The starting design was a nanobody that sat with its CDR loops and part of its framework against a DUF1801 domain-containing protein from the Bacteroidota/Chlorobiota group.

Starting nanobody: EVKLVESGGGLVQPGGSLRLSCAASGSSSSLYPMGWYRQTPGKQRDLVADIIDDGDTNYGDSVKGRFTISRDNTKNTVYLQMNSLKPEDTAVYYCYGQEFFGKEYWGQGTQVTVSS

Target: MPLSKRMPAAARQLESKRTGTFDDLLRQRPPELQEIALRLRALVWAAFPKSQETIWPTGWRMALYKEHAETCGIQVNNGYCNLYFMRGAELPDPDGLLVGTGKKIRHVKVRSIEELEQLSPLLKKLLRQAKKLAKGKEG

Folding the sequences together gives this model.
Amino acid sequence: MPLSKRMPAAARQLESKRTGTFDDLLRQRPPELQEIALRLRALVWAAFPKSQETIWPTGWRMALYKEHAETCGIQVNNGYCNLYFMRGAELPDPDGLLVGTGKKIRHVKVRSIEELEQLSPLLKKLLRQAKKLAKGKEG
Amino acid sequence: EVKLVESGGGLVQPGGSLRLSCAASGSSSSLYPMGWYRQTPGKQRDLVADIIDDGDTNYGDSVKGRFTISRDNTKNTVYLQMNSLKPEDTAVYYCYGQEFFGKEYWGQGTQVTVSS
């Protein structure tokens, strides 16, 4: 079922012009941020190997991952990447990595390859917990 | 229902300036990106600028350095300062905003015309 059949006409027209590839998300970013994004993508796919990826290169500037329900996203900005957790407020976070003030969504900000390497074991743990939540949220 | 209310368009001479405003009114959810696209007849909408809640911005290549987007999170309002305007900036400018993993909202559009 094409995504366009589930949305209003104006949104369907806009969506066909706004989705893209992962390369579209990276194109204007510095090489280090591109590498961070690619490594985060690998971590996400390790945790969600059957997820469906949808790319919004403008607006959210994000790759979104859905396995049963939307679980996480990778946002690529001008000086950092964010790994978003759709139900981040429900995740155990003993190391205080998650940032955000909304009801559900949290993120971890990654500013350099060195920071990503230090965070990777903890990000893997958060992603495993997000997988458990997604399985319980069969939609 | 979220409603985007735009103001500030009009007619201006080349080299001039305009300031657009867009306020989000209605219920509830913070719009994550807010900003502007523009459209000329026969062409697709192009990104002009957007801004997210921590102030990070993105600009279309043709406006970078001339336009500045800013945001007042307490009023859910974004502003676009357009300097050094050129005839090719003539377009309908649409405010947009988007809920995180949710609905997109579009303003009705405001005409900006740059002509002598």

Residues are numbered sequentially along each chain, not by an antibody scheme. In the binder's CDR3, F100 and F101 covered a largely hydrophobic target patch made of W60, M62, L64, Y84, M86 and I105. In CDR2, D50, D54 and D56 faced a more polar stretch that included the target's R61, N78 and Y80. The binder's CDR1 lay against target G59, W60, Q75 and Y84, while its framework Y37 hydrogen-bonded to target T58. All structures and binding effects described here were computed with a predictive model, and none was measured.

Round 1 tested F100L, which gave a large predicted loss. The binder's phenylalanine had rested against target M62, Y84 and I105, whereas leucine kept only I105. The nanobody also shifted, losing the hydrogen bonds from its Y37 and D50 and the salt bridge from its D56. A broad ring may have helped seat the whole binder.

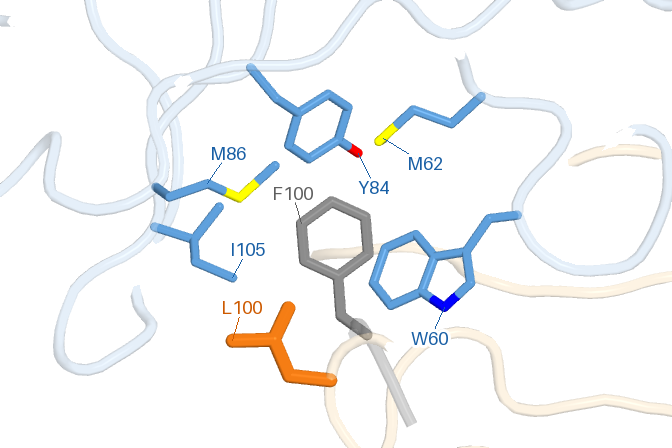
F100L beside target M62, Y84 and I105, with the old side chain in gray, the new one in orange and target residues in blue. Throughout, dashed lines are the polar contacts of just the one model drawn; a bond that most other predictions lack is treated as absent in the text.

In round 2, D54N and F101D together were predicted to be strongly deleterious, and the complex could not be modelled reliably. Binder D54 had hydrogen-bonded to target Y80 and formed a salt bridge with K109, and F101 had touched target W60, M62, L64, M86 and I105. Putting a carboxylate among those side chains was probably costly, although neutralizing position 54 may have contributed.

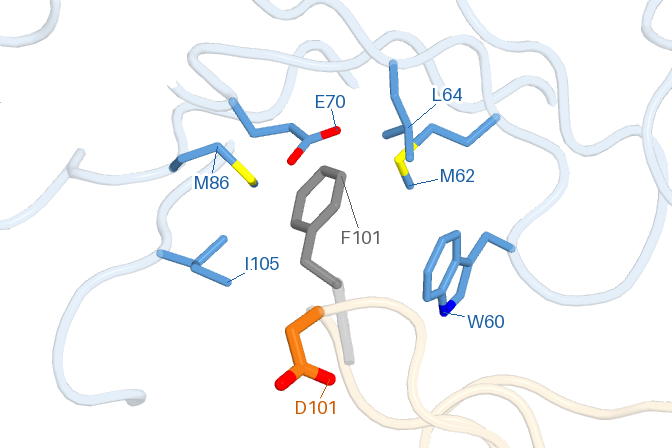
F101D laid onto the earlier pose, near target W60, M62, L64, M86 and I105.

Round 3 paired E99L with F100M, and predicted affinity decreased. The backbone hydrogen bond from binder position 99 to target W60 disappeared, and methionine at 100 retained only target I105. As the nanobody moved, its D50 lost target G59 and its D54 traded target Y80 for H107. The effects of the two mutations could not be separated.

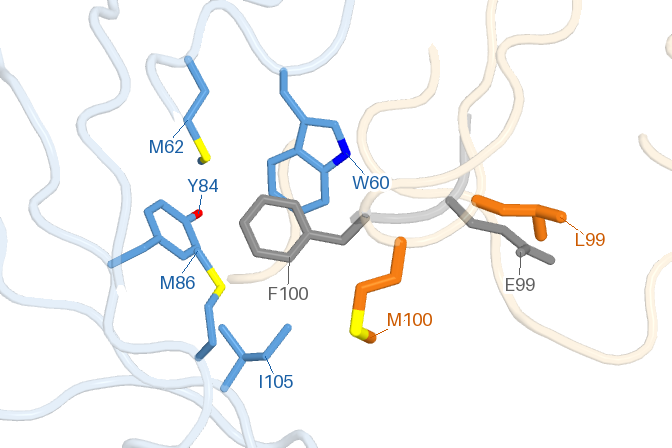
E99L and F100M with target W60, M62, Y84 and I105.

F100H, in round 4, produced a predicted loss. Histidine gave up target M62 and Y84 and only grazed W60 and I105, while binder E99 lost its backbone bond to W60. Although aromatic, histidine is smaller and more polar than phenylalanine, which probably suited this patch less well.

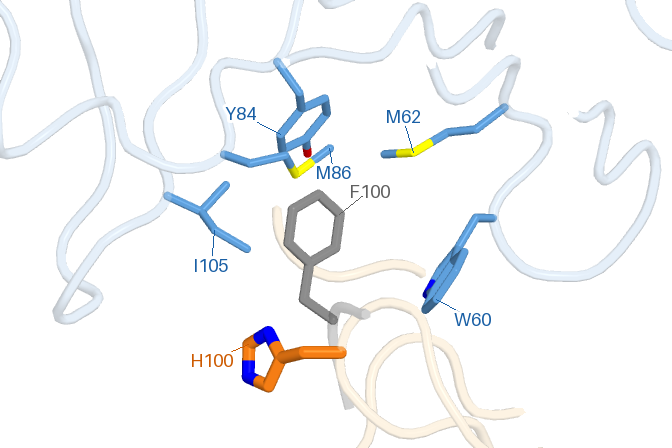
F100H with target W60, M62, Y84 and I105.

Round 5 combined D50S and Y96G, for a large predicted loss and no dependable placement of the binder. Its D50 had hydrogen-bonded to the backbone of target G59 and paired with R61, and a short, neutral serine cannot form that salt bridge. Binder Y96 had made little contact, but replacing it with glycine could have loosened the base of CDR3.

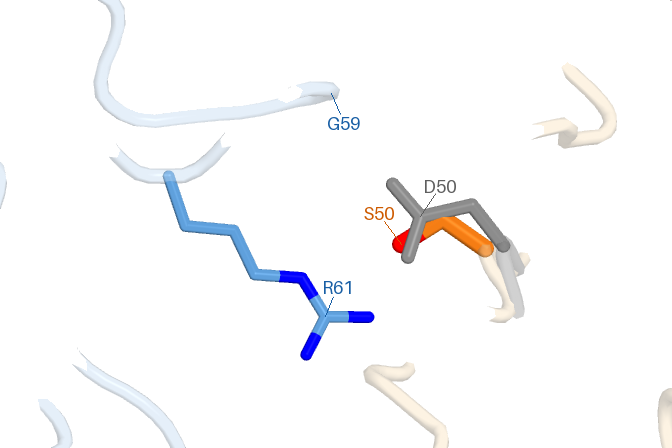
D50S laid onto the earlier pose, beside target G59 and R61.

With D56V in round 6, predicted affinity fell sharply, and the binding geometry became uncertain. The binder's aspartate had formed a salt bridge with target R61, leaned on N77 and hydrogen-bonded to N78. Valine offers neither charge nor side-chain hydrogen bonding, so this single mutation suggested that those polar interactions mattered greatly.

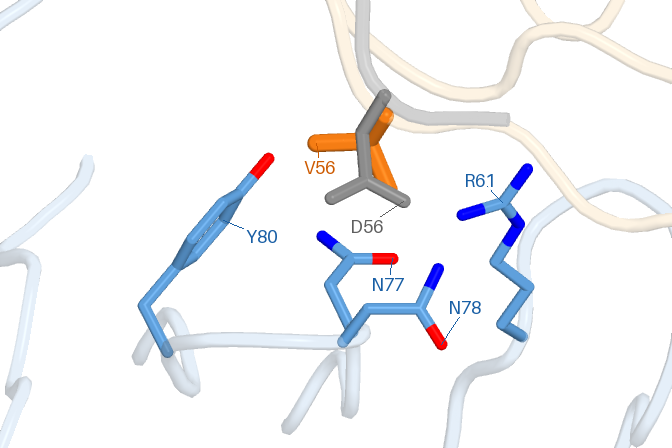
D56V laid onto the earlier pose, among target R61, N77, N78 and Y80.

Round 7 introduced F101K, which was predicted to be highly deleterious and yielded no trustworthy complex. A charged amine replaced the ring that had nestled among target W60, M62, L64, M86 and I105. Burying a charge means stripping away its water, a likely problem for both this lysine and the earlier aspartate.

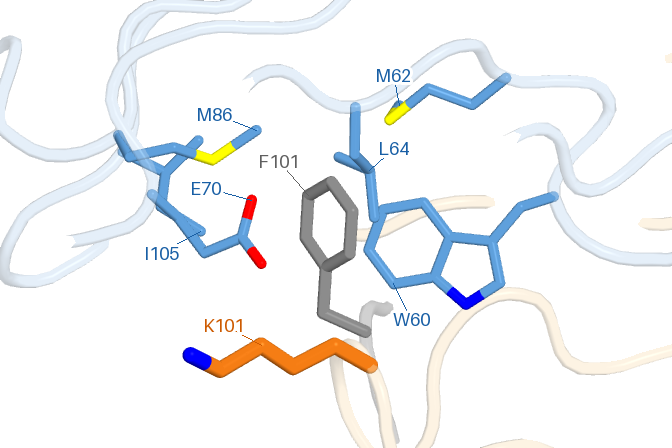
F101K with target W60, M62, L64, E70, M86 and I105.

D50E followed in round 8 and brought a large predicted loss, again without a reliable pose. Glutamate kept the negative charge but added a methylene group. Reaching both the target's G59 backbone and its R61 side chain seemed to depend on the length of aspartate as well as its charge.

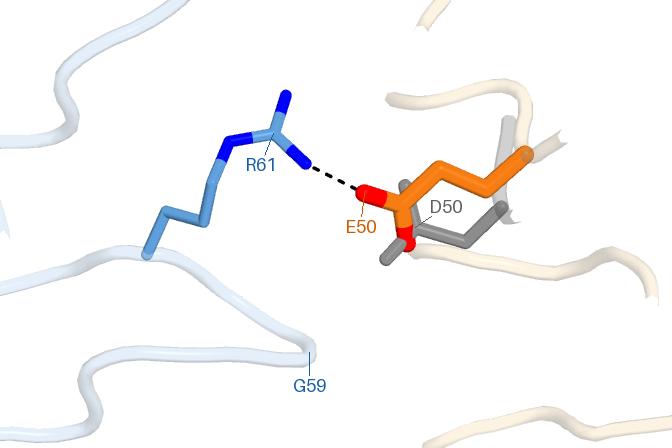
D50E beside target G59 and R61.

In round 9, G102N with E104D lowered predicted affinity. Binder position 102 only brushed target W60, both before and after. The shorter acid at 104 lost the salt bridge to target R18 and lay against target W56 instead. The nanobody shifted, and its D50 lost the bond to target G59. Either the shorter reach or the loss of a flexible glycine could have been responsible.

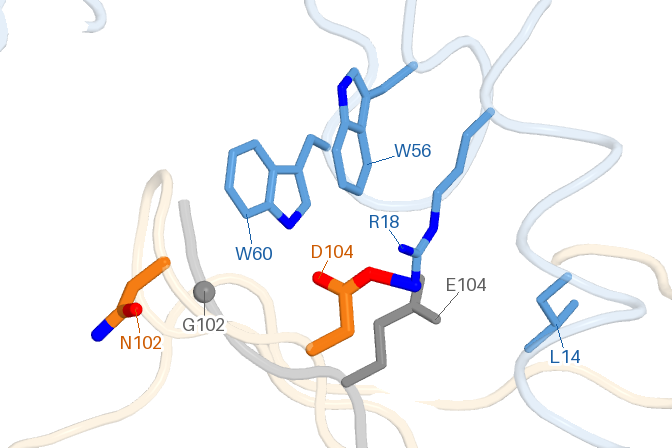
G102N and E104D with target L14, R18, W56 and W60.

Round 10 tried D50F with N58D, a pair predicted to be strongly deleterious that left the pose unresolved. Phenylalanine put bulk where the binder's aspartate had bonded to target G59 and R61. The new acid at binder position 58, where asparagine had skimmed target R29 and R61, did not rescue the design.

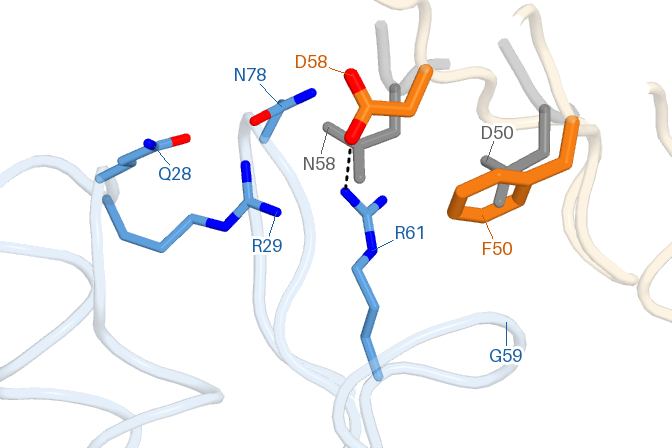
D50F and N58D with target R29, G59 and R61.

F101L, in round 11, gave a predicted gain and was carried forward as the current lead. Leucine kept target W60, L64 and M86 but gave up M62 and I105. Elsewhere, binder L47 settled against target T58, and binder I52 against R61. A smaller side chain that was still hydrophobic may have let the rest of the nanobody fit more closely.

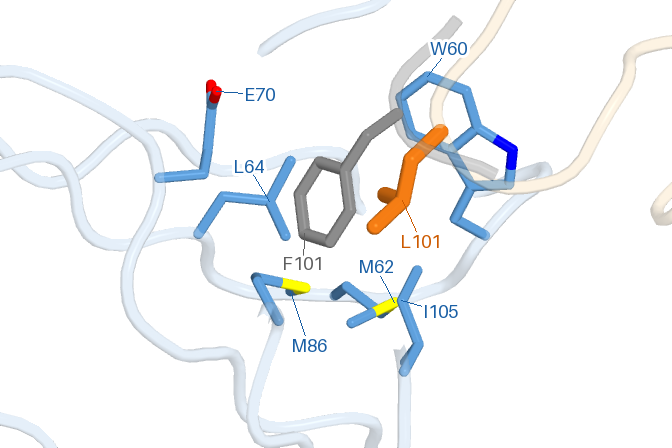
F101L with target W60, M62, L64, M86 and I105.

Round 12 added P33A and F100Y to the current lead, and predicted affinity decreased. Alanine kept target G59 but lost W60, while tyrosine kept target Y84 and I105 but lost M62. Binder I52 also came away from target R61. New contacts from binder Y96 and Q98 apparently did not compensate, and neither mutation could be blamed individually.

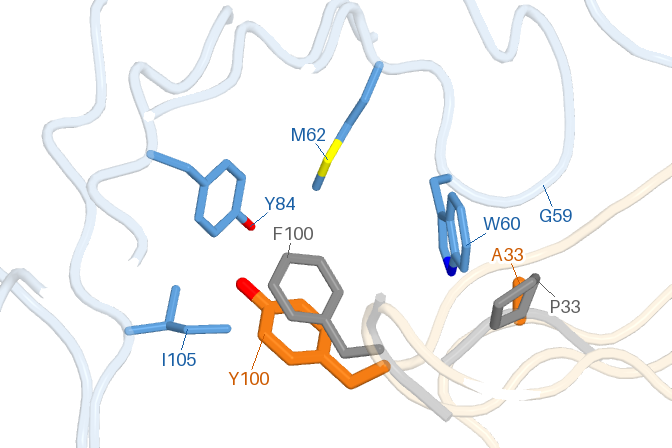
P33A and F100Y with target G59, W60, M62, Y84 and I105.

Round 13 placed F100L alongside the binder's L101, resulting in a large predicted loss. This time leucine at 100 touched target W60, M62, M86 and I105, but it again missed Y84. The pose shifted, breaking hydrogen bonds from binder Y32, D54 and D56 to target Q75, Y80 and the N78 backbone, respectively. Extra local packing seemed a poor trade for disturbing the other loops.

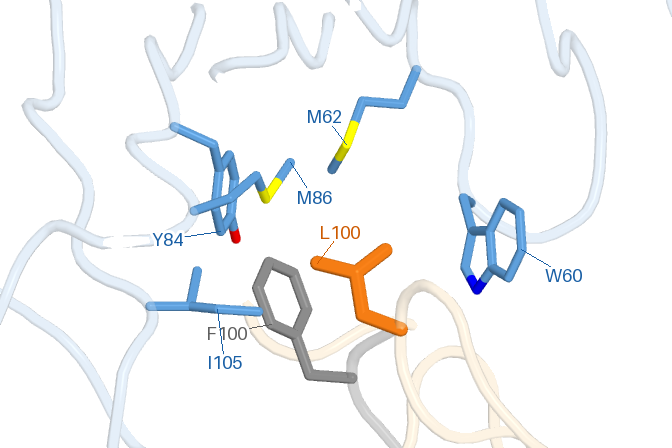
F100L with target W60, M62, Y84, M86 and I105.

In round 14, P33V and I52L together produced a large predicted gain, and both entered the current lead. Binder V33 touched target G59 but no longer W60, and L52 lay against target R61 as isoleucine had. Binder Q98 gained a hydrogen bond to target W60, while F100 lost M62. These modest changes did not readily explain so large an effect, and neither mutation was tested alone.

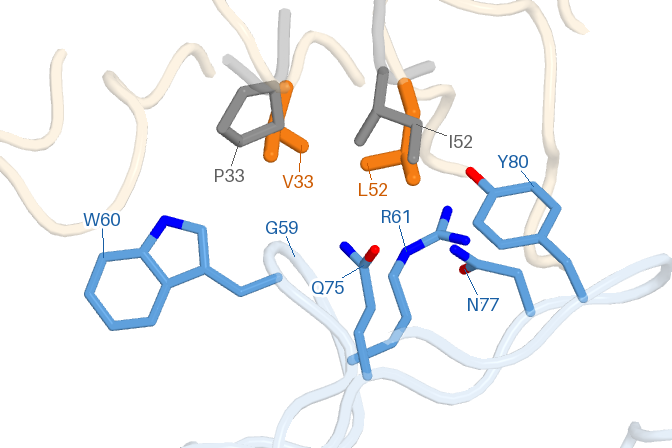
P33V and I52L with target G59, W60 and R61.

Y32V, tested in round 15, was predicted to be deleterious. Valine still touched target W60 but could not make tyrosine's hydrogen bond to target Q75. Binder E99 also lost its backbone bond to W60, and L101 lost target L64, suggesting that the tyrosine had helped position the neighboring CDR3.

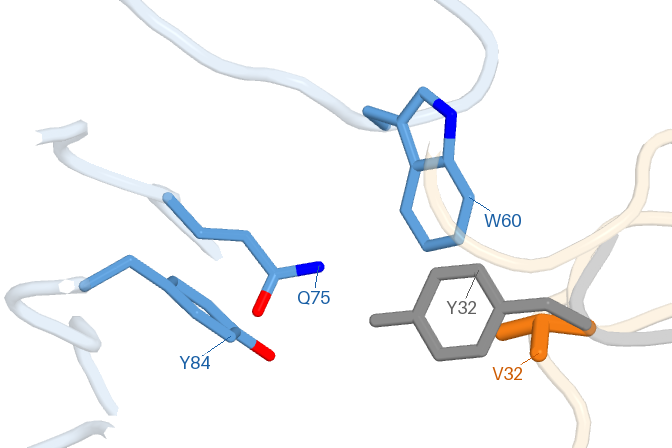
Y32V with target W60, Q75 and Y84.

Round 16 combined D50R and D56S, and predicted affinity dropped steeply, with no credible pose remaining. Both binder acids that had paired with target R61 were gone, and the arginine at 50 would be expected to repel it. Serine was also unlikely to reproduce the hydrogen bonds from D56 to the backbone and side chain of target N78.

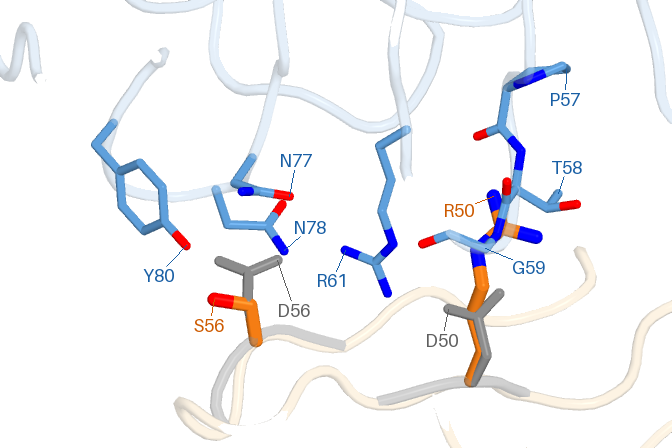
D50R and D56S laid onto the earlier pose, near target G59, R61, N77 and N78.

Q98A and L101F, in round 17, gave a large predicted loss. Alanine still touched target W60 but lost glutamine's hydrogen bond to it. The restored phenylalanine regained target M62 and I105 while losing W60, and binder D56 packed less against target N78. A weaker hold on W60 was a plausible cause, and the result agreed with the earlier preference for leucine at 101 without isolating it.

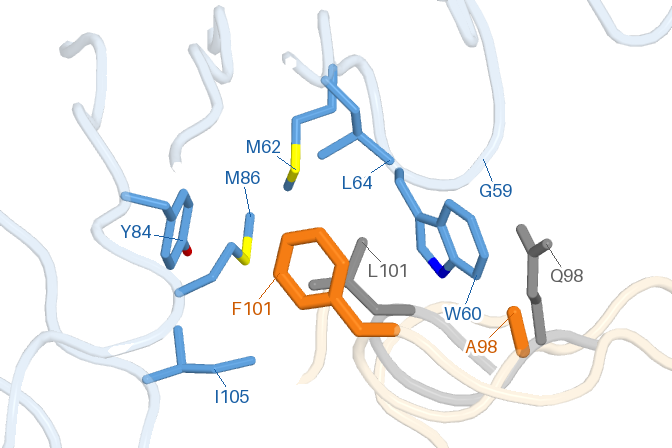
Q98A and L101F with target W60, M62, L64, M86 and I105.

Round 18 paired D54W with F100D, which was predicted to be strongly deleterious and gave no reliable complex. Bulky tryptophan replaced the binder's hydrogen-bond partner for target Y80, and a charge replaced the ring lying against target Y84 and I105. Either change could have disrupted the interface.

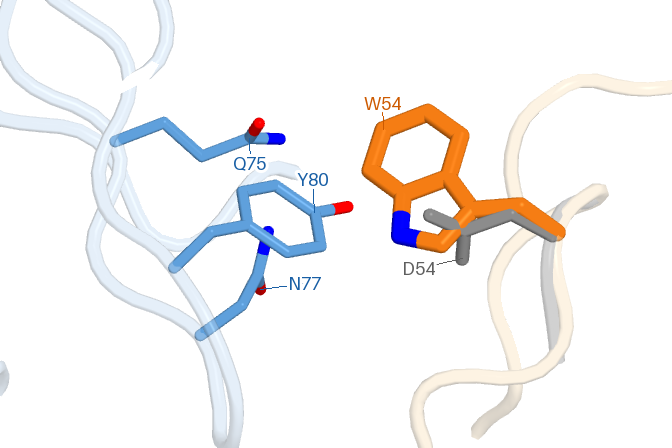
D54W laid onto the earlier pose, near target Q75, N77 and Y80.

The best design overall came from round 14 and carried P33V, I52L and F101L. It showed a large predicted gain over the start, with a confidently modelled interface. Its unmutated N58, Y59 and D61 also made polar contacts with target R29, Q28 and R27, respectively.

Final nanobody: EVKLVESGGGLVQPGGSLRLSCAASGSSSSLYVMGWYRQTPGKQRDLVADILDDGDTNYGDSVKGRFTISRDNTKNTVYLQMNSLKPEDTAVYYCYGQEFLGKEYWGQGTQVTVSS

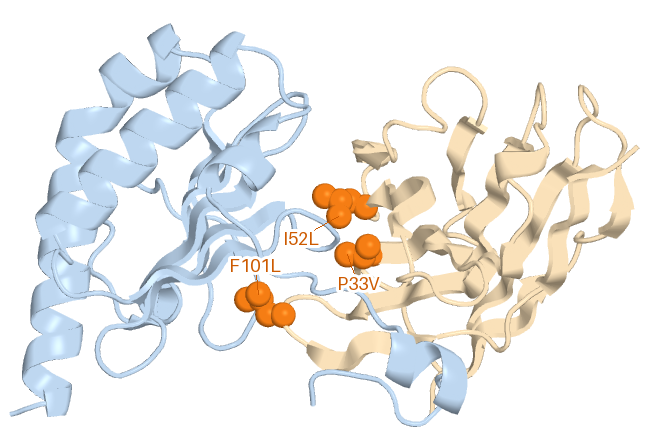
The final complex, with the target in pale blue, the binder in pale orange and the side chains that differ from the start as orange spheres.

For this target, the predictions favor a binder that covers the hydrophobic patch while holding a precise polar grip around target R61. On the patch, they favor phenylalanine at binder position 100, against target Y84 and I105, and leucine at 101, against target W60, L64 and M86. On the polar side, they favor aspartates at binder positions 50 and 56, both pairing with target R61 and bonding to G59 and N78, respectively. Binder Y32 is worth keeping for its bond to target Q75, and V33 and L52 are favored as a pair. Binder D54, Q98 and E104, which meet target Y80, W60 and R18, also seem worth retaining, although they were only changed alongside other residues. The predictions disfavor charges on the hydrophobic patch, smaller side chains at 100, a longer acid at 50, removal of either acid beside R61, and extra local packing that comes at the cost of hydrogen bonds elsewhere.